A nanobody interface with a flatworm cupin domain

The surface covered by the nanobody was a patch of β-strands and adjoining loops on a cupin type-2 domain-containing protein from Platyhelminthes. All structures described here were computed, and every gain, loss or neutral result was likewise an estimate rather than a measurement.

Target sequence: MVRLFTSCSCRLSPPFEFHSSTMANMADFQIDKWVPETDGQLNESNMIAKLKSQGYRKDAVYTFPAGTSFPDHSHSVDKKDVVVSGNLSFTMLGKEVILGPGDMLYVPKGVKHSACVLDQDVRFIDCSKA

Starting nanobody: QVQLVESGGGLVQAGGSLRLSCAASRSTFPILLMGWYRQAPGKQRELVADIFVFGDTNYADSVKGRFTIARDNAKNTAYLQMNSLKPEDTAVYYCNAQHSGRVLINLWGQGTQVTVSS

The two are predicted to dock like this:
């Protein structure tokens, strides 16, 4: 059982909500799920290969300790937030989703978002579409 | 407790260069944002440049094209390369870092004097 509300420090940076975004963008996150039959074994190398086939460049790979909190921020390019291992709570446009191993979340440029590493360290691929 | 160690200031002639360094001590949690503010006598402290853990940078308009901020995440160290220095860049430069954990903490260095002579 993931204890999202008791162990995560993301509450230090609550989601910011815009009037104009409540109707159009709150419904869905765009998340690619890992499909072993087409994607192969779930590992860092295969995930990087899939990202490259989608036109994304790997910028870096990180390991963030459990409890790490990322305040609201945005990027000047389209990105994907990619979890190799662990679980990452991600908040954007007033909605929260939990990313797990194999998940690849599309993050549009200019859109503010925050995140929290939950009960386990997260191995994370930072990547951009130029 | 995270400590910031600053270095690299001094006296330089106009048109010259200096490089500031700011090293954060070892921490369980990453240093998310690192950067410099500066304060000249009689003026308010102002942002010069900062850099996020993922590499995103922000610069004051007065330094764009002349200053470059970079970081080495393995060393928890940020660097500010200051080129084409002007007398108006004279100030005390303060390293600033945002430490992430259960609470978000802002940390300030003790300040480094940069003096640009005409």
């Amino acid at each position: 059982m993931v204890r999202l509300f008791t162990s995560c420090s993301c509450r230090l940076s609550p989601p910011f909500e815009f009037h104009s975004s409540t109707m159009a963008n709150m419904a869905d996150f765009q998340i690619d799920k890992w499909v072993p039959e087409t994607d192969g074994q779930l590992n860092e190398s295969n995930m990087i290969a899939k990202l490259k086939s989608q036109g994304y460049r790997k910028d870096a790979v990180y390991t963030f300790p459990a409890g790490t909190s990322f305040p609201d921020h945005s990027h000047s390019v389209d990105k994907k937030d990619v979890v190799v291992s662990g679980n990452l709570s991600f908040t954007m446009l007033g909605k929260e989703v939990i990313l797990g191993p194999g998940d690849m979340l599309y993050v549009p440029k200019g859109v503010k978002h925050s995140a929290c590493v939950l009960d386990q360290d997260v191995r994370f691929i930072d990547c951009s579409k130029a | 407790q995270v400590q910031l160690v600053e270095s690299g200031g001094g006296l330089v002639q106009a048109g010259g260069s200096l490089r500031l360094s700011c090293a954060a001590s070892r921490s369980t949690f990453p240093i998310l944002l690192m950067g410099w503010y500066r304060q000249a006598p009689g003026k308010q402290r102002e942002l010069v440049a900062d850099i996020f853990v993922f590499g995103d940078t922000n610069y004051a308009d007065s330094v764009k094209g002349r200053f470059t901020i970079a970081r080495d995440n393995a060393k928890n160290t940020a660097y500010l390369q200051m080129n084409s220095l002007k007398p108006e860049d004279t100030a005390v430069y303060y390293c600033n870092a945002q430490h992430s954990g259960r609470v978000l903490i802002n940390l300030w260095g003790q300040g480094t004097q940069v003096t640009v002579s005409s």

Residues were numbered sequentially along each chain, without an antibody numbering scheme. On the target, the strands presented Tyr62, Phe64, Gly67 to Phe70, Phe124 and Asp126, while the loops supplied Pro65, Pro71, His73 and His75. All three binding loops of the nanobody, CDR1 to CDR3, reached this patch. Each variant was made from, and compared with, the best design up to that point, called the template. All changes were in the nanobody.

1. Phe54Tyr, in CDR2, ranked far worse than the starting design. Phe54 had nestled among the target's Tyr62, Phe64, Phe70, His75, Phe124 and Asp126, whereas the tyrosine variant could not be placed reliably on the target. The two side chains differ only by a hydroxyl group, which suggested that this largely aromatic pocket lacked either the room or a suitable partner for it.

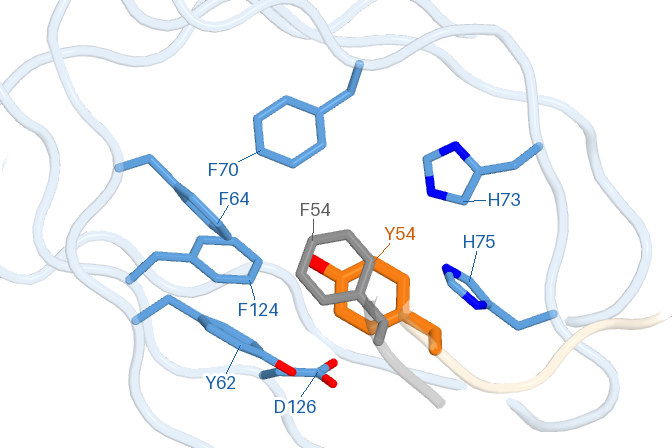
Phe54Tyr among target Tyr62, Phe64, Phe70 and Phe124, with the old side chain in gray, the new one in orange and target residues in blue. Dashes in these pictures mark polar contacts in a single prediction; some don't hold up in repeat predictions, and the text doesn't count them.

2. With Phe52Ser+Asp56Val, both in CDR2, the modelled interface deteriorated sharply. Phe52 had rested against target His73, and Asp56 had both touched and hydrogen-bonded to target His75. Serine offers little packing surface and the valine side chain cannot form a hydrogen bond, so either change could explain why no dependable binding mode emerged.

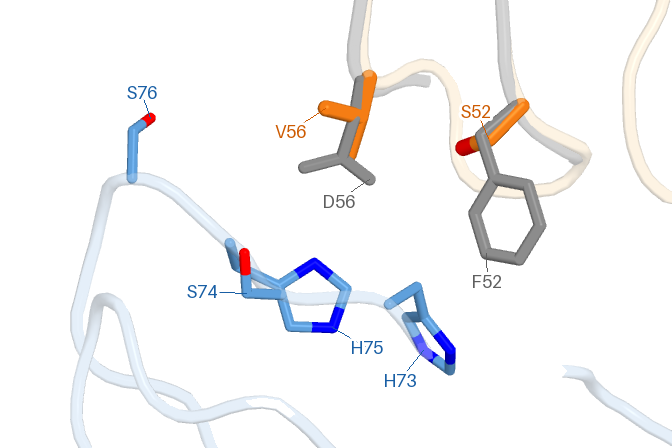
Phe52Ser+Asp56Val near target His73 and His75, with the variant laid onto the earlier design's pose.

3. Leu32Tyr+Leu104Ile was greatly inferior by the score. Leu32, in CDR1, had lain against target Phe70, while Leu104, in CDR3, had no consistent partner. The variant's position on the target was uncertain. Crowding by the larger tyrosine was the more plausible cause, although the two changes were not separated.

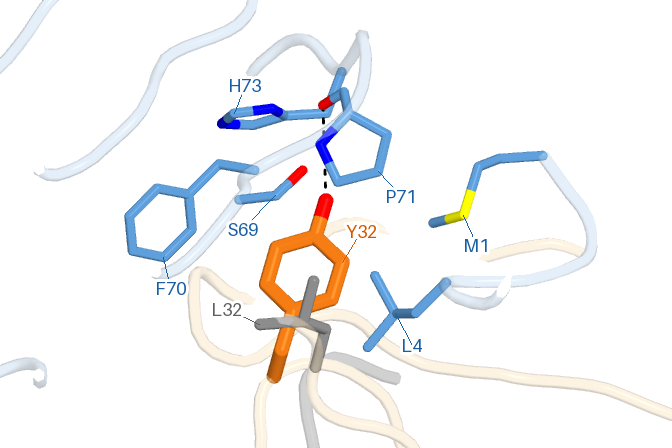
Leu32Tyr beside target Phe70 and Pro71.

4. Val103Ala, in CDR3, left the ranking essentially unchanged. The valine had made no lasting contact, and the alanine only grazed target Ser7. Shortening this side chain apparently cost little, and the starting design remained the template.

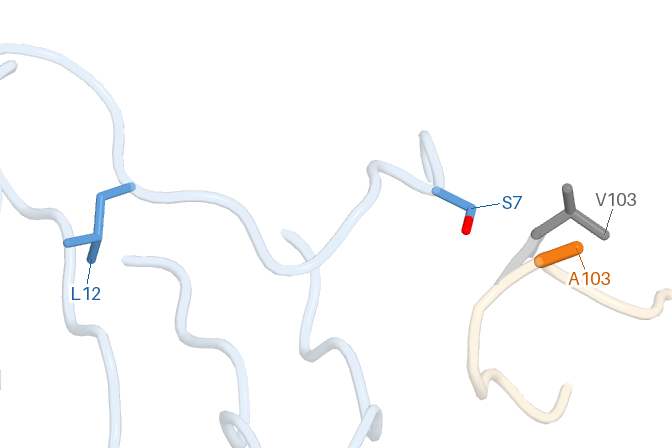
Val103Ala with target Ser7 and Leu12.

5. Val53Ile, in CDR2, was predicted to bind better. Valine had engaged target Tyr62 through a backbone hydrogen bond; in the isoleucine model, the contact seen was packing against that residue. Isoleucine keeps the β-branched shape of valine and adds one carbon, which probably gave it a better reach onto the aromatic ring. This variant became the template.

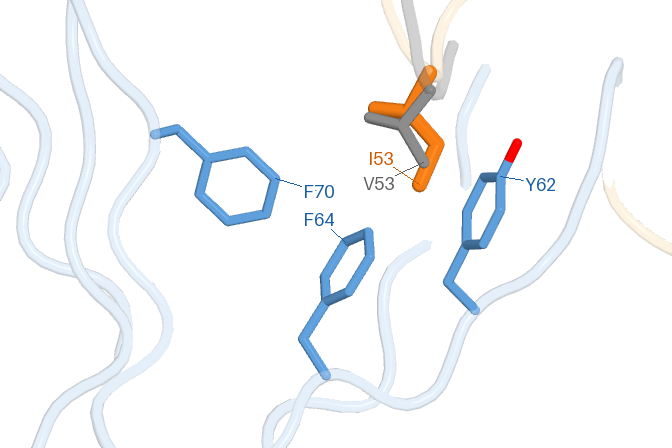
Val53Ile beside target Tyr62 and Phe64.

6. Ser100Ala+Val103Thr, both in CDR3, ranked about level with the template. Ser100 had hydrogen-bonded to the backbone of target Ser69, whereas alanine, lacking the hydroxyl, only brushed Thr68 and Ser69. Neither residue at position 103 held a contact, but the nanobody's Leu104 now settled against target Pro71. The serine bond was therefore either of modest value or offset by this packing. Neither change was kept.

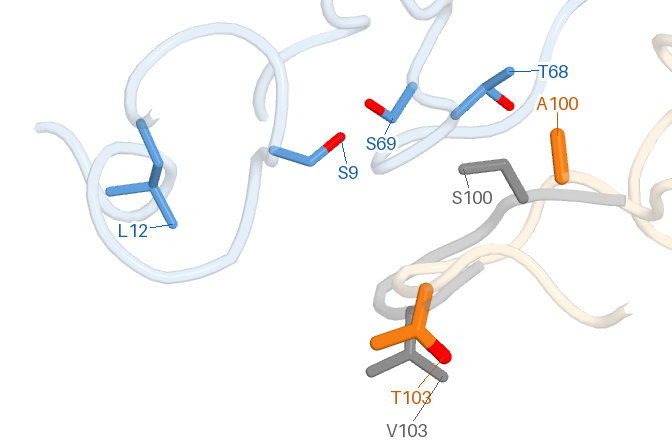
Ser100Ala+Val103Thr with target Thr68, Ser69, Ser9 and Leu12.

7. Leu32Phe+Asp56Tyr, spanning CDR1 and CDR2, was predicted to bind much worse. Aromatic rings replaced both the leucine that met target Phe70 and the aspartate bonded to target His75, and the complex could no longer be modelled with confidence. Excess bulk at either site, or loss of the carboxylate, might have been responsible.

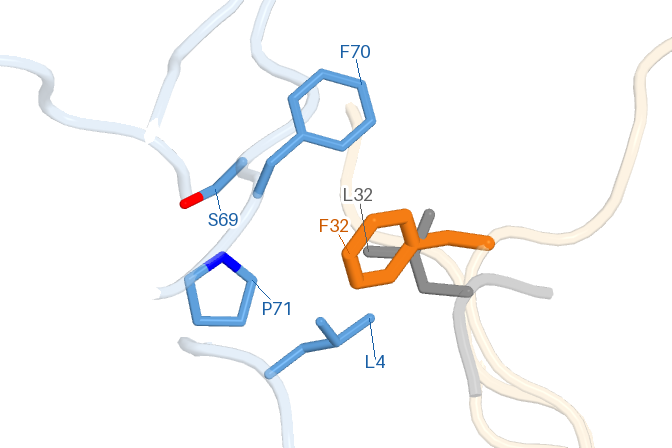
Leu32Phe next to target Phe70 and Pro71.

8. Asn58Glu+His99Lys, in CDR2 and CDR3 respectively, was superior by the score. Neither position kept up any contact with the target before or after the change, so the contacts did not explain the gain. An effect of the new charges on loop conformation or longer-range electrostatics was possible but untested. Both changes were carried forward alongside Ile53.

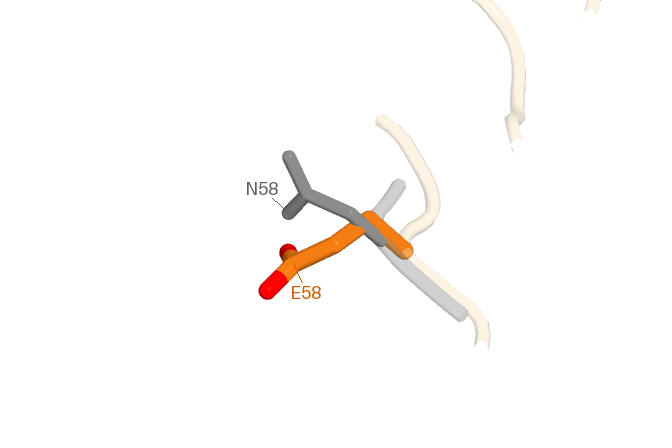
Asn58Glu, with no target residue close enough to be drawn.

9. Gly101Tyr, in CDR3, caused a large deterioration of the modelled interface. In the template, the backbone of Gly101 hydrogen-bonded to target Ser69. Tyrosine leaned on target Gly67 instead, and the bond disappeared. Glycine permits close approach and backbone angles that other residues disfavor, so adding a side chain may have prevented the loop from lying along the target strand.

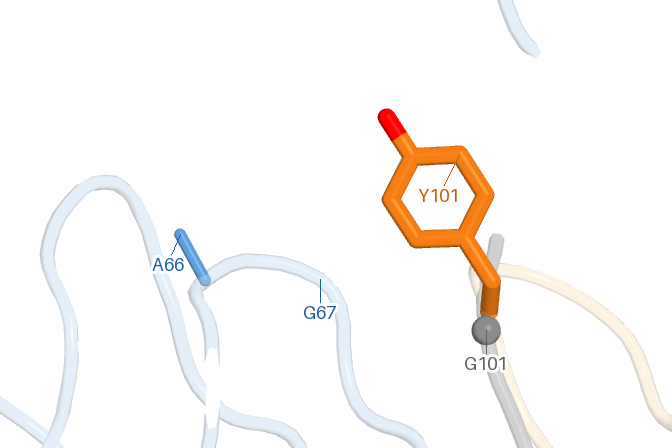
Gly101Tyr beside target Ala66 and Gly67.

10. Leu104Ile+Asn106Asp, both in CDR3, ranked better. Leu104 lay against target Pro71 in the current template, and isoleucine preserved that nonpolar contact. Asn106 had no regular partner, whereas aspartate came into marginal contact with target Arg3. A better fit on the proline or a weak attraction to the arginine could each have contributed, and both changes entered the template. That Ile104 was accommodated here also pointed to Leu32Tyr as the likelier problem in variant 3.

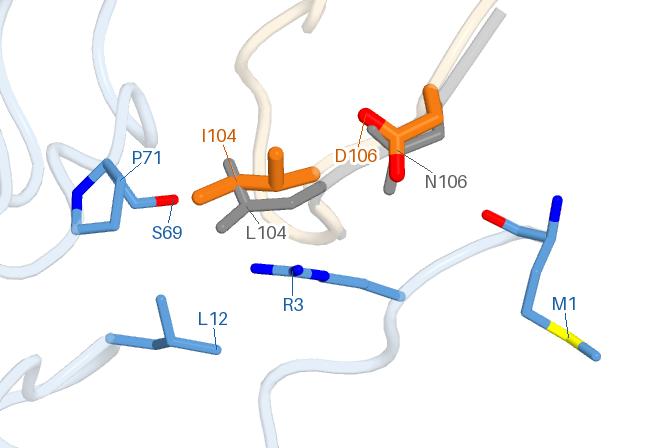
Leu104Ile+Asn106Asp with target Pro71 and Arg3.

11. Thr28Ile+Phe54Leu, in CDR1 and CDR2, was markedly inferior by the score. Position 28 lost only a faint contact with target Pro65. Leu54, however, gave up the packing of phenylalanine against target Tyr62, Phe64, Phe70 and Phe124, and merely skimmed His73, His75 and Asp126. A new salt bridge between nanobody Asp50 and target Arg3 did not compensate. The poorly filled pocket was the likely cause, suggesting that hydrophobicity without the flat ring was insufficient.

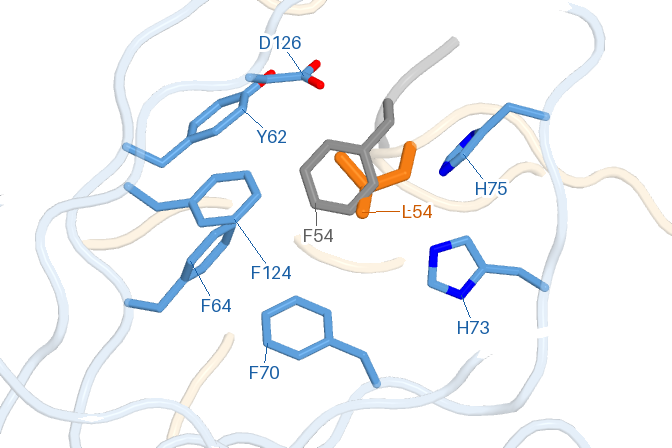
Phe54Leu among target Tyr62, Phe64, Phe70, His75 and Phe124.

12. Leu32Trp+Phe54Gly ranked far below the template. Leu32 had been fitted against target Phe70 and Pro71, and Phe54 had occupied the aromatic pocket. The variant put the bulkiest side chain at the first site and left the second with none, and it yielded no trustworthy pose. Either change could have been enough.

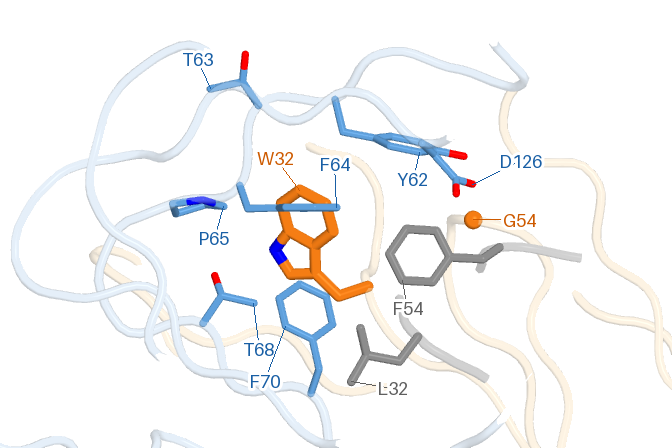
Leu32Trp+Phe54Gly with target Tyr62, Phe64 and Phe70.

13. For Ile53Val+Gln98Glu, in CDR2 and CDR3, predicted binding was much worse. In the template, Ile53 both packed against target Tyr62 and bonded to it through the backbone; valine scarcely reached it, and a hydrogen bond from the framework residue Asn73 to the same tyrosine was also lost. Glu98 dropped the light contacts that glutamine had made with target Arg3 and Pro71. The weaker hold on Tyr62 agreed with variant 5, but the new charge may have shared the blame.

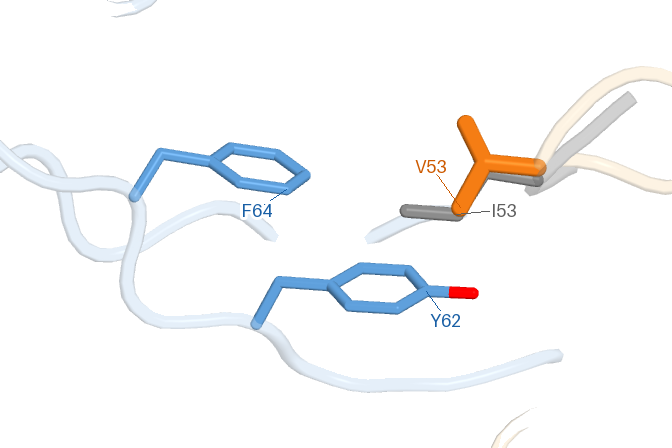
Ile53Val beside target Tyr62 and Phe64.

14. The modelled interface deteriorated severely with Phe54Val+Ser100Asp, in CDR2 and CDR3. Valine was probably too short to fill the pocket around target Phe64, Phe70 and Phe124, and aspartate put a negative charge where a hydroxyl had bonded to the backbone of target Ser69. No convincing complex was obtained. The result matched the other replacements of Phe54, although Asp100 was never examined alone.

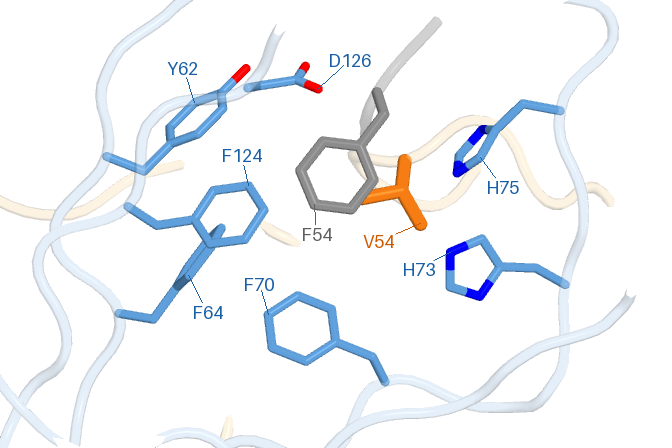
Phe54Val among target Tyr62, Phe64, Phe70 and Phe124.

15. Phe29Ile+Ile104His, in CDR1 and CDR3, ranked much worse. Phe29 had covered target Pro65, Gly67 and Thr68, but isoleucine retained only Pro65, and the more polar His104 left target Pro71. The whole nanobody shifted, and its Pro30, Leu32 and Gly101 lost contacts with target Thr68, Pro71 and Ser69, respectively. One or both of the replaced side chains therefore seemed to help fix its orientation.

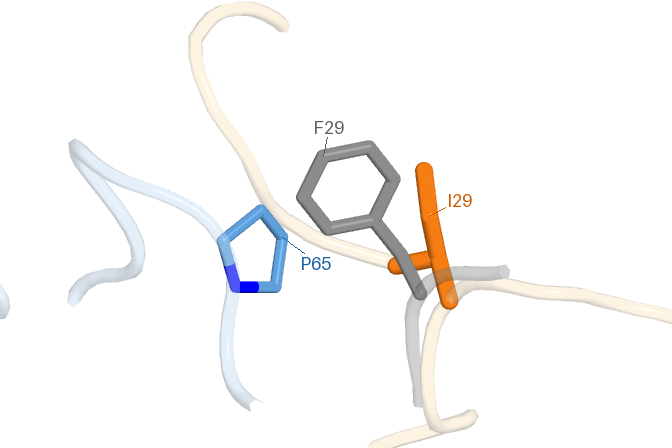
Phe29Ile near target Pro65, with the old binder laid onto the new pose.

16. Gly101Glu+Ile104Trp, both in CDR3, was far inferior by the score. Glu101 lost the backbone bond to target Ser69. Trp104 formed its own hydrogen bond to the Ser69 backbone and spread over target Ser69, Phe70 and Pro71, while nanobody Phe52 also reached Pro71. Meanwhile, nanobody Phe29 parted from target Gly67 and Leu32 from Pro71. New contacts thus did not ensure a better interface. Loss of the glycine could account for the result, as in variant 9, but the tryptophan may also have displaced its neighbors.

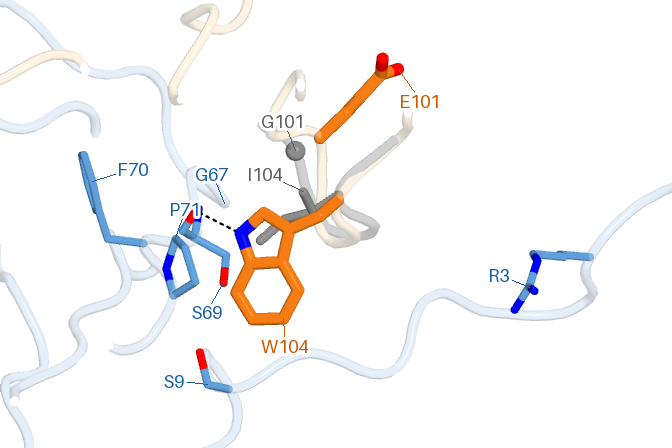
Gly101Glu+Ile104Trp with target Gly67, Ser69, Phe70 and Pro71.

The best design overall was variant 10, which carried Val53Ile+Asn58Glu+His99Lys+Leu104Ile+Asn106Asp. It ranked far better than the starting nanobody, and its interface was predicted with confidence.

Final nanobody: QVQLVESGGGLVQAGGSLRLSCAASRSTFPILLMGWYRQAPGKQRELVADIFIFGDTEYADSVKGRFTIARDNAKNTAYLQMNSLKPEDTAVYYCNAQKSGRVIIDLWGQGTQVTVSS

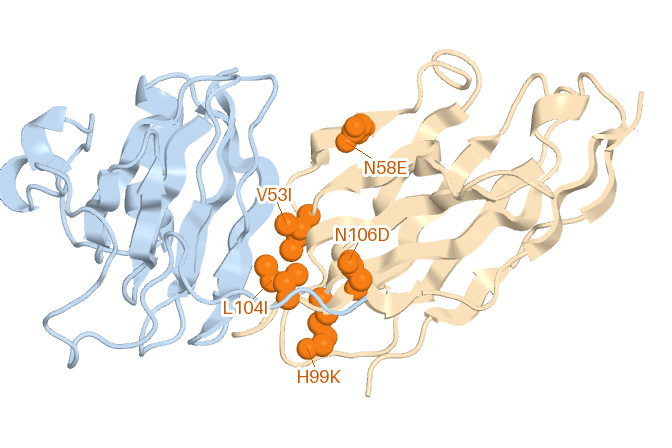
The final complex, with the target in pale blue, the nanobody in pale orange and the side chains that differ from the start as orange spheres.

Taken together, the predictions favored a binder centered on phenylalanine at position 54, seated in the target pocket lined by Tyr62, Phe64, Phe70 and Phe124. Beside it, they preferred isoleucine to valine at position 53, against target Tyr62, which was also bonded by nanobody Asn73. The final model retained the ring of Phe52 on target His73 and the carboxylate of Asp56 at His75, while Phe29 and Pro30 covered the target stretch from Phe64 to Thr68. Medium-sized aliphatic residues at positions 32 and 104 suited the surface at target Phe70 and Pro71. In CDR3, glycine at position 101 was favored, probably because it let the backbone bond to target Ser69, next to a backbone bond from Arg102 to target Gly67. Positions 100 and 103 tolerated small, uncharged replacements, and Glu58, Lys99 and Asp106 accompanied gains without firm contacts of their own.

The predictions argued most directly against a hydroxyl on the ring at position 54 and a bulky side chain at position 101. On the less certain evidence of paired changes, they also disfavored smaller residues at position 54, aromatic residues at position 32, and replacement of Phe29, Phe52 or Asp56. The changes they favored at the interface were conservative ones that left these contacts in place.